Side-chain swaps in an antibody against a DNA ligase BRCT domain

The target is the BRCT domain of DNA ligase from Salinispora tropica. Its site combines loops and helices, with several acidic side chains beside small nonpolar patches.

Target sequence: QGPRPLEGVTVVVTGTLAGYSRDQAAEAIQSRGGKVTGSVSKKTAFVVVGDNPGTKAEKAAGLKVPVLDEEGFQVLLDAGPEAARAVARV

Starting antibody Fv: VH: QVQLVQSGAEVKKPGASVKVSCKASGYTFLIYFLHWVRQAPGQGLEWMGYIHPVTGNISYHQNFKDRVTMTRDTSISTAYMELSRLRSDDTAVYYCARLSISILLPNSKAIWGQGTTVTVSS VL: DIVMSQSPSSLSASVGDRVTITCKSSQSLSWNFLGKKYLAWYQQKPGKSPKLLIYWVDERASGVPDRFSGSGSGTDFTLTISSLQPEDFATYYCQQQSEHYTFGQGTKLEIK

Here is the predicted structure of the unmutated complex.
């Protein structure tokens, strides 16, 4: 795939990631053509959940948005949304 | 097969530095943190720190922050730990380890290197 | 840093015994997206690398026999071996993975 493998993919990050600061996670998503938002909606493709996540993780479950842990986030960045969806929790 | 293979035993004098390597194989190096843990003879396990292989972000236990440097070379799937200003009480087996567990990823399990014995003596 | 206090430091037991090892964290641990705290248990035999037994308080790692179980409430965590086998004589460590991944001091389990 080209340099925009996350085009059309909206991601919410909640909780604390050990390997990425907030800005690093946003840059990793945006540099691949993805979009980072602060709220979970039905248009959200993935919610990435770090440590001590807040209510956004509960909202993802309620809207059945795929949830990734930090390892799953790395799969999304390295291998794209199809691979990530295979390891996400719904 | 998934494994972490470490460099061989080292004998050092006080004040020197040691650099231990840890080569990963059988899994995607970039997905998991690599940790360093040491164990002095007859003692318990002591966590030293970790490195995230993509970002290079590190976390060190306070006891080692002034003396430990953790790096990696992603092109050869290898992590490094360098401990400087060695003292006799740094004599230990040093392990690299993949400690994070994801129930989301297939074949996600903890993996430990075989250990590298570092002896610091006059 | 979070200090992990493990008890007892050593114990002797016979094959078939039920064994309980406890671990107490000096403060609350972080939790994952399933709401489970970051607490693990390892087994280590002499000359060998540690082996993961339990992660996230009570999840058994792949290949670990059913006789090993974990539990916890608040800052108190327990590893239980329901019927001790000859191969279970080893040193056991708890580890928190909330902040700086510190270990308990270990519990040596010896044959009586």
């Amino acid at each position: 795939q080209g340099p925009r493998p996350l085009e059309g993919v909206t991601v919410v990050v909640t909780g604390t990631l050990a390997g990425y600061s907030r800005d690093q996670a946003a840059e990793a998503i945006q540099s691949r053509g993805g979009k980072v938002t602060g709220s979970v909606s039905k248009k959200t493709a993935f919610v990435v959940v770090g440590d001590n996540p807040g209510t956004k993780a509960e909202k993802a479950a309620g809207l059945k948005v795929p949830v990734l842990d930090e390892e799953g986030f790395q799969v999304l960045l390295d291998a794209g949304p199809e691979a990530a969806r295979a390891v996400a929790r719904v | 097969q998934v494994q972490l293979v470490q460099s061989g035993a080292e004998v050092k004098k006080p004040g020197a530095s040691v650099k231990v390597s840890c080569k990963a194989s059988g899994y995607t190096f970039l997905i998991y943190f690599l940790h360093w843990v040491r164990q002095a003879p007859g003692q318990g396990l002591e966590w030293m720190g970790y490195i995230h292989p993509v970002t290079g972000n590190i976390s060190y236990h306070q006891n080692f922050k002034d003396r430990v440097t953790m790096t990696r070379d992603t092109s050869i799937s290898t992590a490094y730990m360098e401990l400087s200003r060695l003292r006799s009480d740094d004599t230990a087996v040093y392990y690299c380890a993949r400690l994070s567990i994801s129930i989301l990823l297939p074949n996600s399990k903890a993996i430990w290197g075989q250990g590298t014995t570092v002896t610091v003596s006059s | 840093d979070i200090v992990m206090s493990q008890s007892p430091s050593s114990l002797s037991a016979s094959v078939g015994d039920r064994v309980t090892i406890t671990c107490k964290s000096s403060q609350s641990l972080s939790w994952n997206f399933l709401g489970k705290k970051y607490l693990a248990w390892y087994q280590q035999k002499p000359g060998k690398s540690p082996k993961l037994l339990i992660y996230w308080v009570d999840e058994r790692a792949s290949g670990v026999p059913d006789r090993f179980s974990g539990s916890g409430s608040g800052t108190d965590f327990t590893l239980t071996i329901s019927s001790l086998q000859p191969e279970d004589f080893a040193t056991y460590y708890c580890q928190q993975q909330s902040e700086h991944y510190t270990f308990g001091q270990g519990t040596k389990l010896e044959i009586k």

H: and L: mark the binder's heavy and light chains, and residues without a prefix belong to the target. Numbering is sequential along each chain. At the start, CDR-H1 and CDR-H2 lie against A18 to Y20, Q24, E71 and Q74. CDR-H3 meets L68, D69, E71 and V87, while CDR-L1 reaches V49, D51, N52 and R89.

All structures and binding outcomes here are computed predictions, not measurements. Each variant makes one swap in the running best, initially the starting design, and is compared with it.

1. Problem: What does L:Y38K do in CDR-L1? Solution: Predicted affinity is about the same, so the running best stays. Tyrosine packs against D51 and hydrogen-bonds to it, whereas lysine only grazes D69. Elsewhere, L:W31 gains contact with V49 and G50 while H:N57 loses its bond to Q24, so gains and losses may cancel.

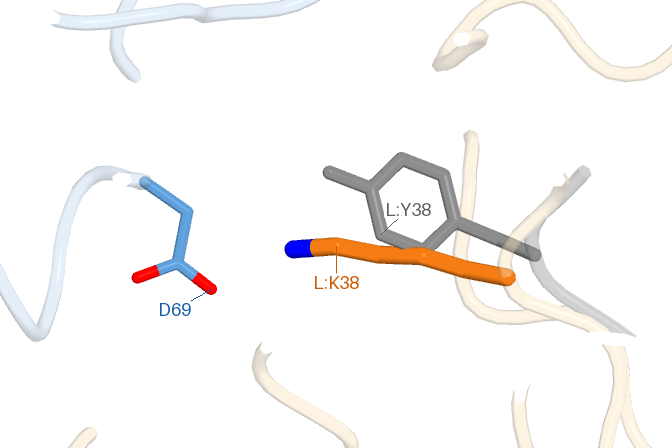
L:Y38K near D69, with the old binder laid onto the new pose, the old side chain gray, the new one orange and the target blue. Dashes in these pictures mark polar contacts in a single prediction; the text counts only contacts that most of the models share.

2. Problem: How does H:T55W fare in CDR-H2? Solution: Predicted affinity decreases. Threonine rests against Y20, and the tryptophan variant cannot be placed reliably. The large ring may not fit beside this target loop.

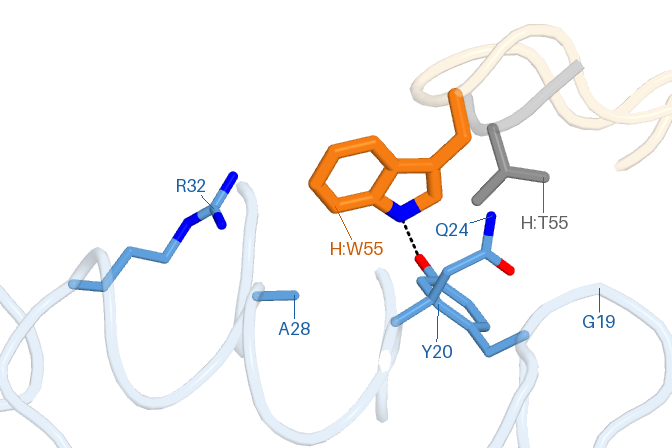
H:T55W with target G19, Y20 and Q24.

3. Problem: What follows from H:L104Y in CDR-H3? Solution: There is a large decrease in predicted affinity. Leucine lies against L68 and D69, but no dependable pose emerges with tyrosine. Space here is probably limited.

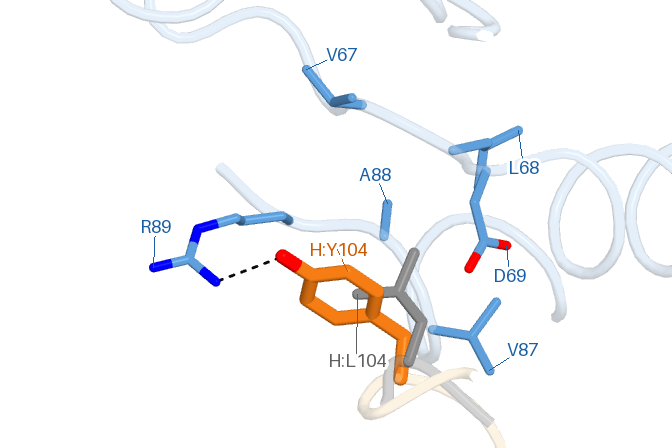
H:L104Y with target L68, D69 and V87.

4. Problem: How does CDR-H2 respond to H:N57F? Solution: The swap decreases predicted affinity. Asparagine hydrogen-bonds to Q24, which a phenyl ring cannot do. That may be the cost, though the new pose is uncertain.

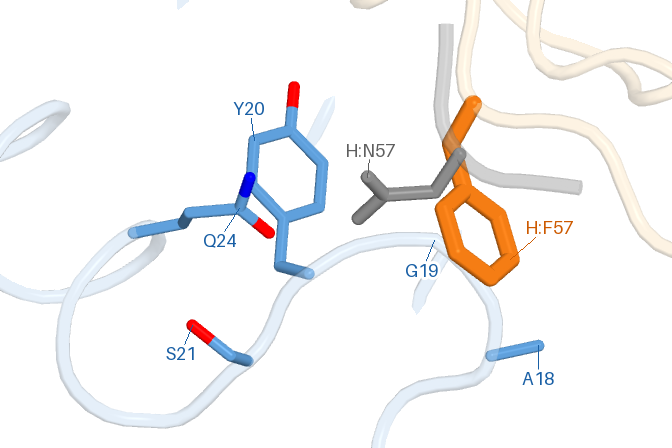
H:N57F with target G19, Y20 and Q24.

5. Problem: What is the effect of L:S30E in CDR-L1? Solution: Predicted affinity decreases sharply. Serine hydrogen-bonds to N52, while the glutamate variant has no trustworthy placement. A longer, negative side chain may be repelled by nearby D51.

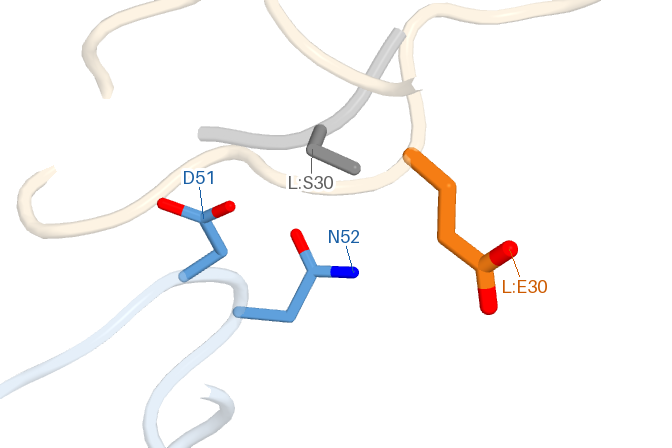
L:S30E near D51 and N52, with the variant laid onto the earlier design's pose.

6. Problem: What happens with H:H52M in CDR-H2? Solution: Predicted affinity probably decreases. Histidine sits against G19 and Y20. Flexible methionine may replace that flat, polar ring poorly, but its contacts are unresolved.

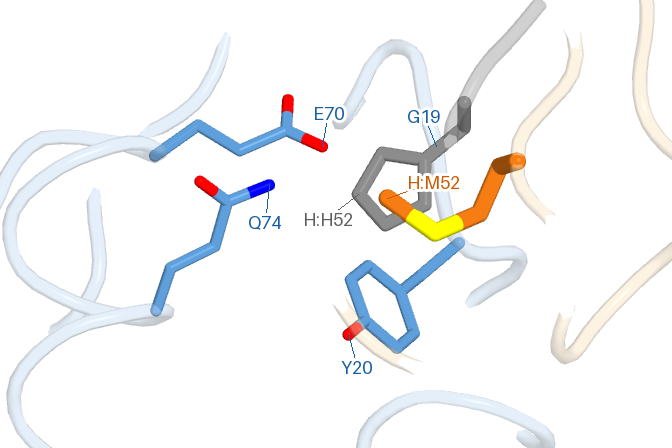
H:H52M with target G19, Y20, E70 and Q74.

7. Problem: How does H:L104T fare in CDR-H3? Solution: Predicted affinity increases greatly, and this becomes the running best. Threonine keeps leucine's contact with L68 and D69 and adds side-chain and backbone hydrogen bonds to D69. Neighbouring H:I103 now leans on R89. A compact residue with a hydroxyl appears well matched to the aspartate.

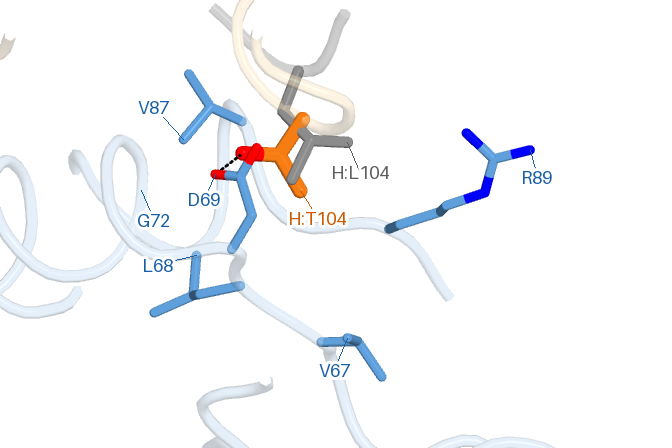
H:L104T with target L68, D69 and R89.

8. Problem: What does H:I103V do in CDR-H3? Solution: It leaves predicted affinity essentially unchanged and is not kept. Valine preserves both the backbone hydrogen bond to D69 and the packing against R89, so isoleucine's extra carbon seems dispensable.

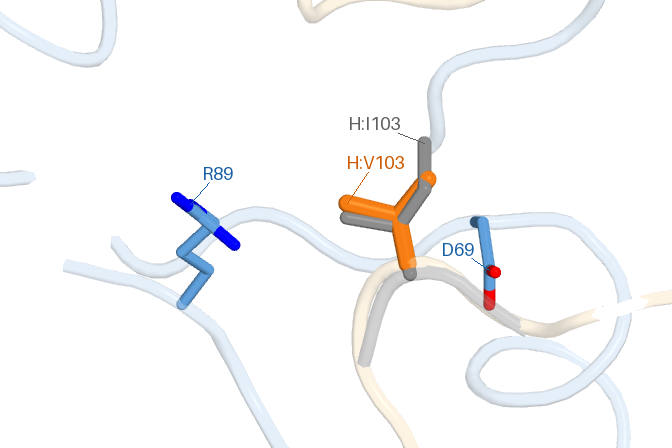
H:I103V with target D69 and R89.

9. Problem: What follows from L:W31Y in CDR-L1? Solution: Predicted affinity decreases steeply. Tryptophan touches N52 and holds it through backbone hydrogen bonds. Tyrosine instead lies against G50 and D51 without those bonds, and H:T104 loses its backbone bond to D69. The cost may come from a shifted loop.

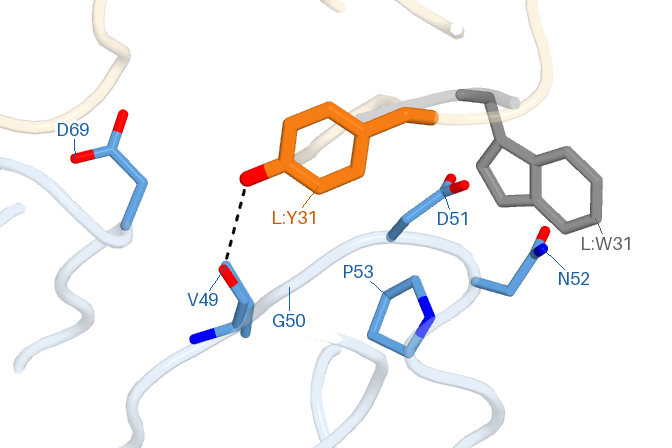
L:W31Y with target G50, D51 and N52.

10. Problem: How does CDR-H3 respond to H:L105Y? Solution: The result is a large decrease in predicted affinity. Leucine nestles among E71, V75 and V87, but tyrosine retains only V87. The backbone bond from H:T104 to D69 also goes, suggesting that the ring unsettles the loop.

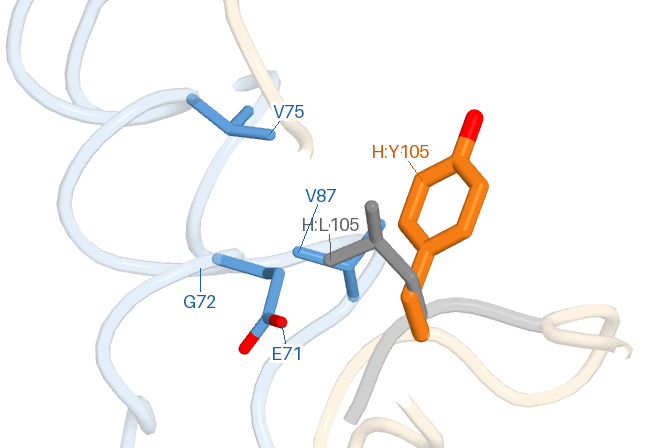
H:L105Y with target E71, V75 and V87.

11. Problem: What happens with L:W31K in CDR-L1? Solution: Predicted affinity holds about level, and tryptophan stays. Lysine gives up the packing against N52 but keeps the backbone hydrogen bonds. Together with variant 9, this suggests that backbone pairing matters more here than an aromatic ring.

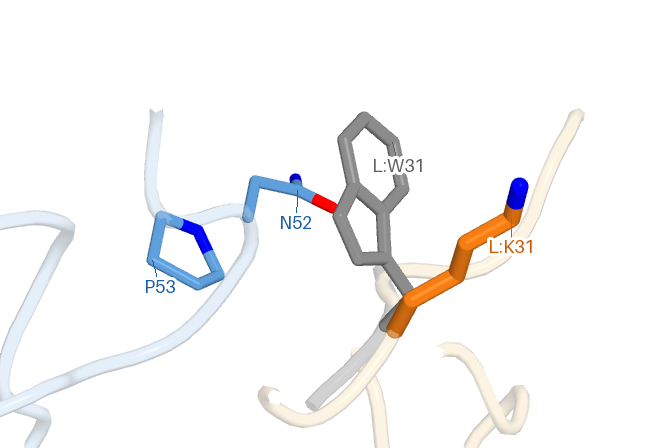
L:W31K with target N52 and P53.

12. Problem: What is the effect of H:T104E in CDR-H3? Solution: It greatly decreases predicted affinity. Threonine contacts L68 and hydrogen-bonds to D69, whereas glutamate yields no reliable pose. It would plausibly set a negative charge against D69 in place of a hydrogen-bond donor.

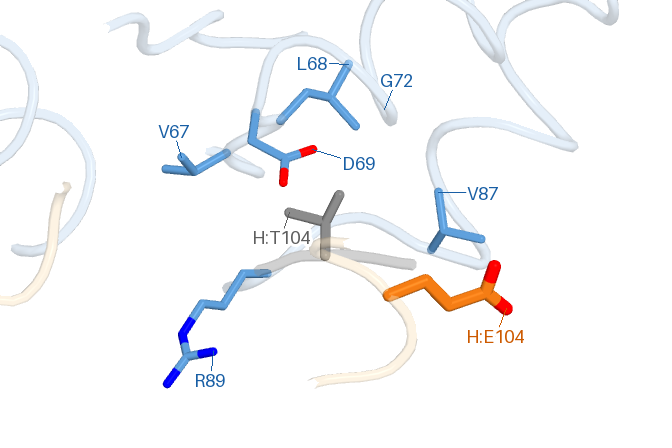
H:T104E near L68 and D69, with the variant laid onto the earlier design's pose.

13. Problem: What does L:Y38K in CDR-L1 do to the present running best? Solution: Predicted affinity increases greatly, and the swap is carried forward. Tyrosine's contacts with D51 disappear, and lysine finds no lasting partner. Elsewhere, H:Y50 meets A18, H:I103 packs against D69 and H:T104 bonds to the G72 backbone, while other contacts go, including the H:T104 backbone bond to D69. These contacts do not clearly explain the gain, though a positive charge may suit the acidic surface. Only H:L104T separates this from variant 1, so the effect appears to depend on context.

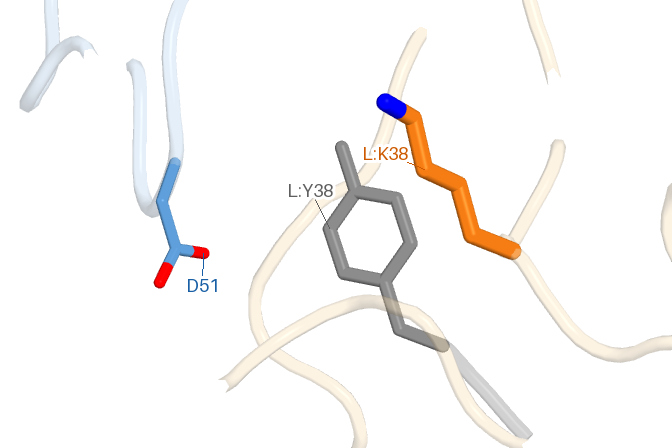
L:Y38K with target D51.

14. Problem: How does H:T55N fare in CDR-H2? Solution: Predicted affinity decreases. Both residues hydrogen-bond to the G19 backbone, but only threonine also rests against Y20. Given variant 2, the position seems to prefer a small side chain that does both jobs.

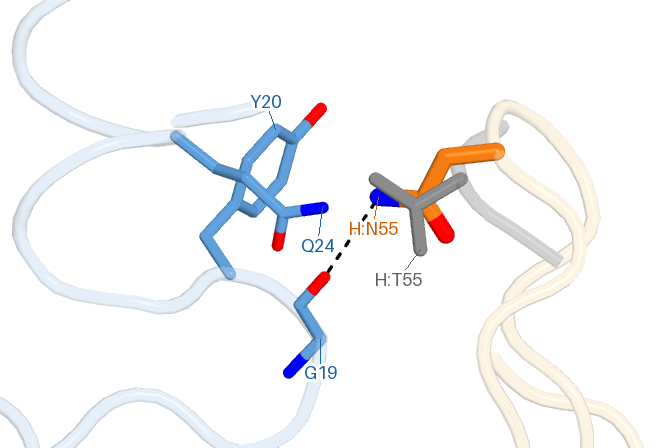
H:T55N with target G19, Y20 and Q24.

15. Problem: What follows from H:L30T in CDR-H1? Solution: An increase in predicted affinity makes this the running best. Leucine merely brushes Q74 and D78, whereas threonine hydrogen-bonds to D78, and H:I31 gains contact with V75. A hydroxyl likely suits this acidic spot on the helix better than a hydrocarbon does.

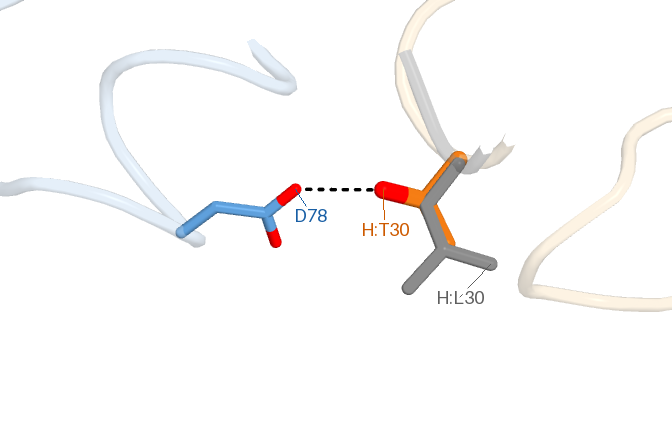
H:L30T with target D78.

16. Problem: What happens with H:S102M in CDR-H3? Solution: The swap decreases predicted affinity. Methionine keeps contact with E71 and reaches V87, but forfeits serine's hydrogen bond to D69. H:T104 also loses its side-chain bond to D69 and picks up contacts along V87 to R89. The added packing apparently cannot repay the lost bonds.

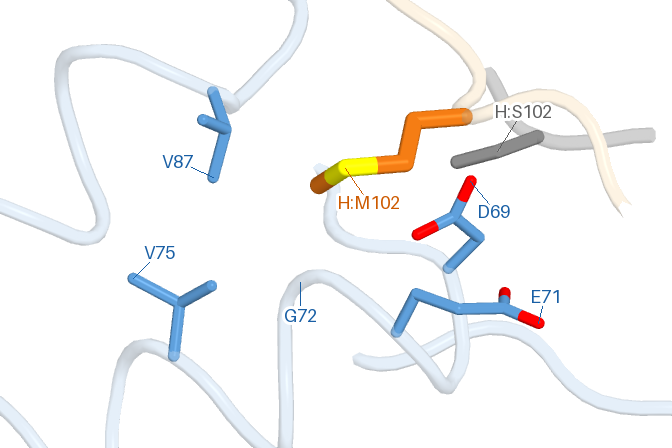
H:S102M with target D69, E71 and V87.

17. Problem: How does CDR-H3 respond to H:L105N? Solution: Predicted affinity decreases. Leucine packs against E71 and V87, while asparagine hardly reaches E71, and H:I103 lets go of R89. With variant 10, this points to a need for a medium-sized nonpolar side chain.

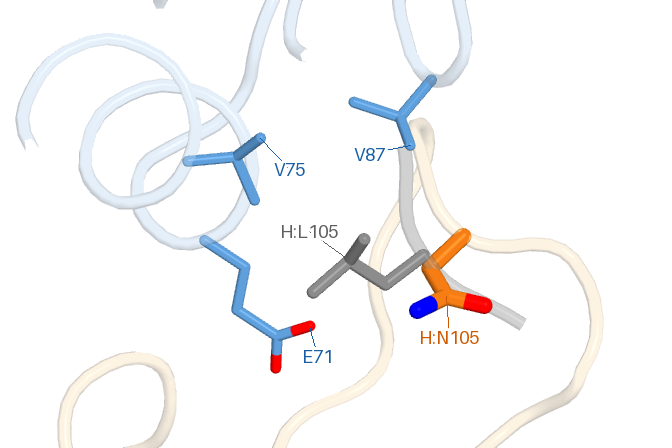
H:L105N with target E71, V75 and V87.

The overall best is variant 15, carrying H:L30T + H:L104T + L:Y38K. Its predicted affinity is far higher than the starting design's, and its interface is modelled with confidence.

Final sequence: VH: QVQLVQSGAEVKKPGASVKVSCKASGYTFTIYFLHWVRQAPGQGLEWMGYIHPVTGNISYHQNFKDRVTMTRDTSISTAYMELSRLRSDDTAVYYCARLSISITLPNSKAIWGQGTTVTVSS VL: DIVMSQSPSSLSASVGDRVTITCKSSQSLSWNFLGKKKLAWYQQKPGKSPKLLIYWVDERASGVPDRFSGSGSGTDFTLTISSLQPEDFATYYCQQQSEHYTFGQGTKLEIK

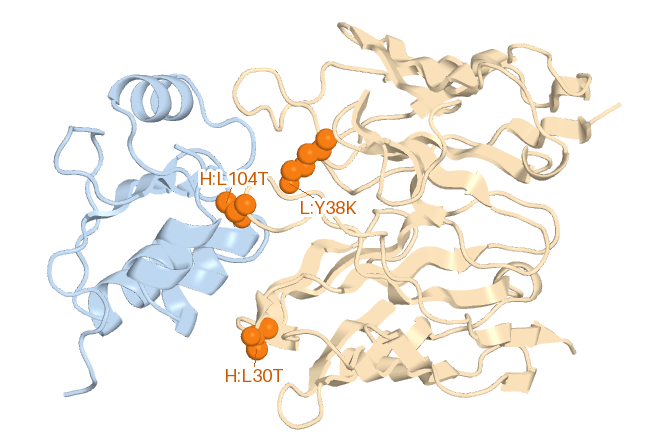
The whole final complex, with the target pale blue, the binder pale orange and side chains that differ from the start as orange spheres.

For this target, the predictions favor small hydroxyl side chains facing aspartates: H:S102 and H:T104 at D69, and H:T30 at D78. They favor aliphatic packing alongside, with leucine at H:105 against E71 and V87, and isoleucine or valine at H:103 against R89. Around G19, Y20 and Q24, they prefer the polar H:T55, H:N57 and probably H:H52.

In the light chain, they favor a small polar residue at L:30 and a residue at L:31 that preserves backbone bonding to the target loop. In the final model, L:S30 pairs with the N52 backbone and the L:W31 backbone bonds to D51. Lysine at L:38 is favored once H:T104 is present, despite having no stable contact.

The predictions argue against glutamate at H:104 or L:30, close to target aspartates, and against bulky rings at H:55, H:57, H:104 or H:105. They also disfavor tyrosine at L:31, asparagine where H:55 and H:105 need to pack, and trading the hydrogen bonds to D69 for extra nonpolar contact.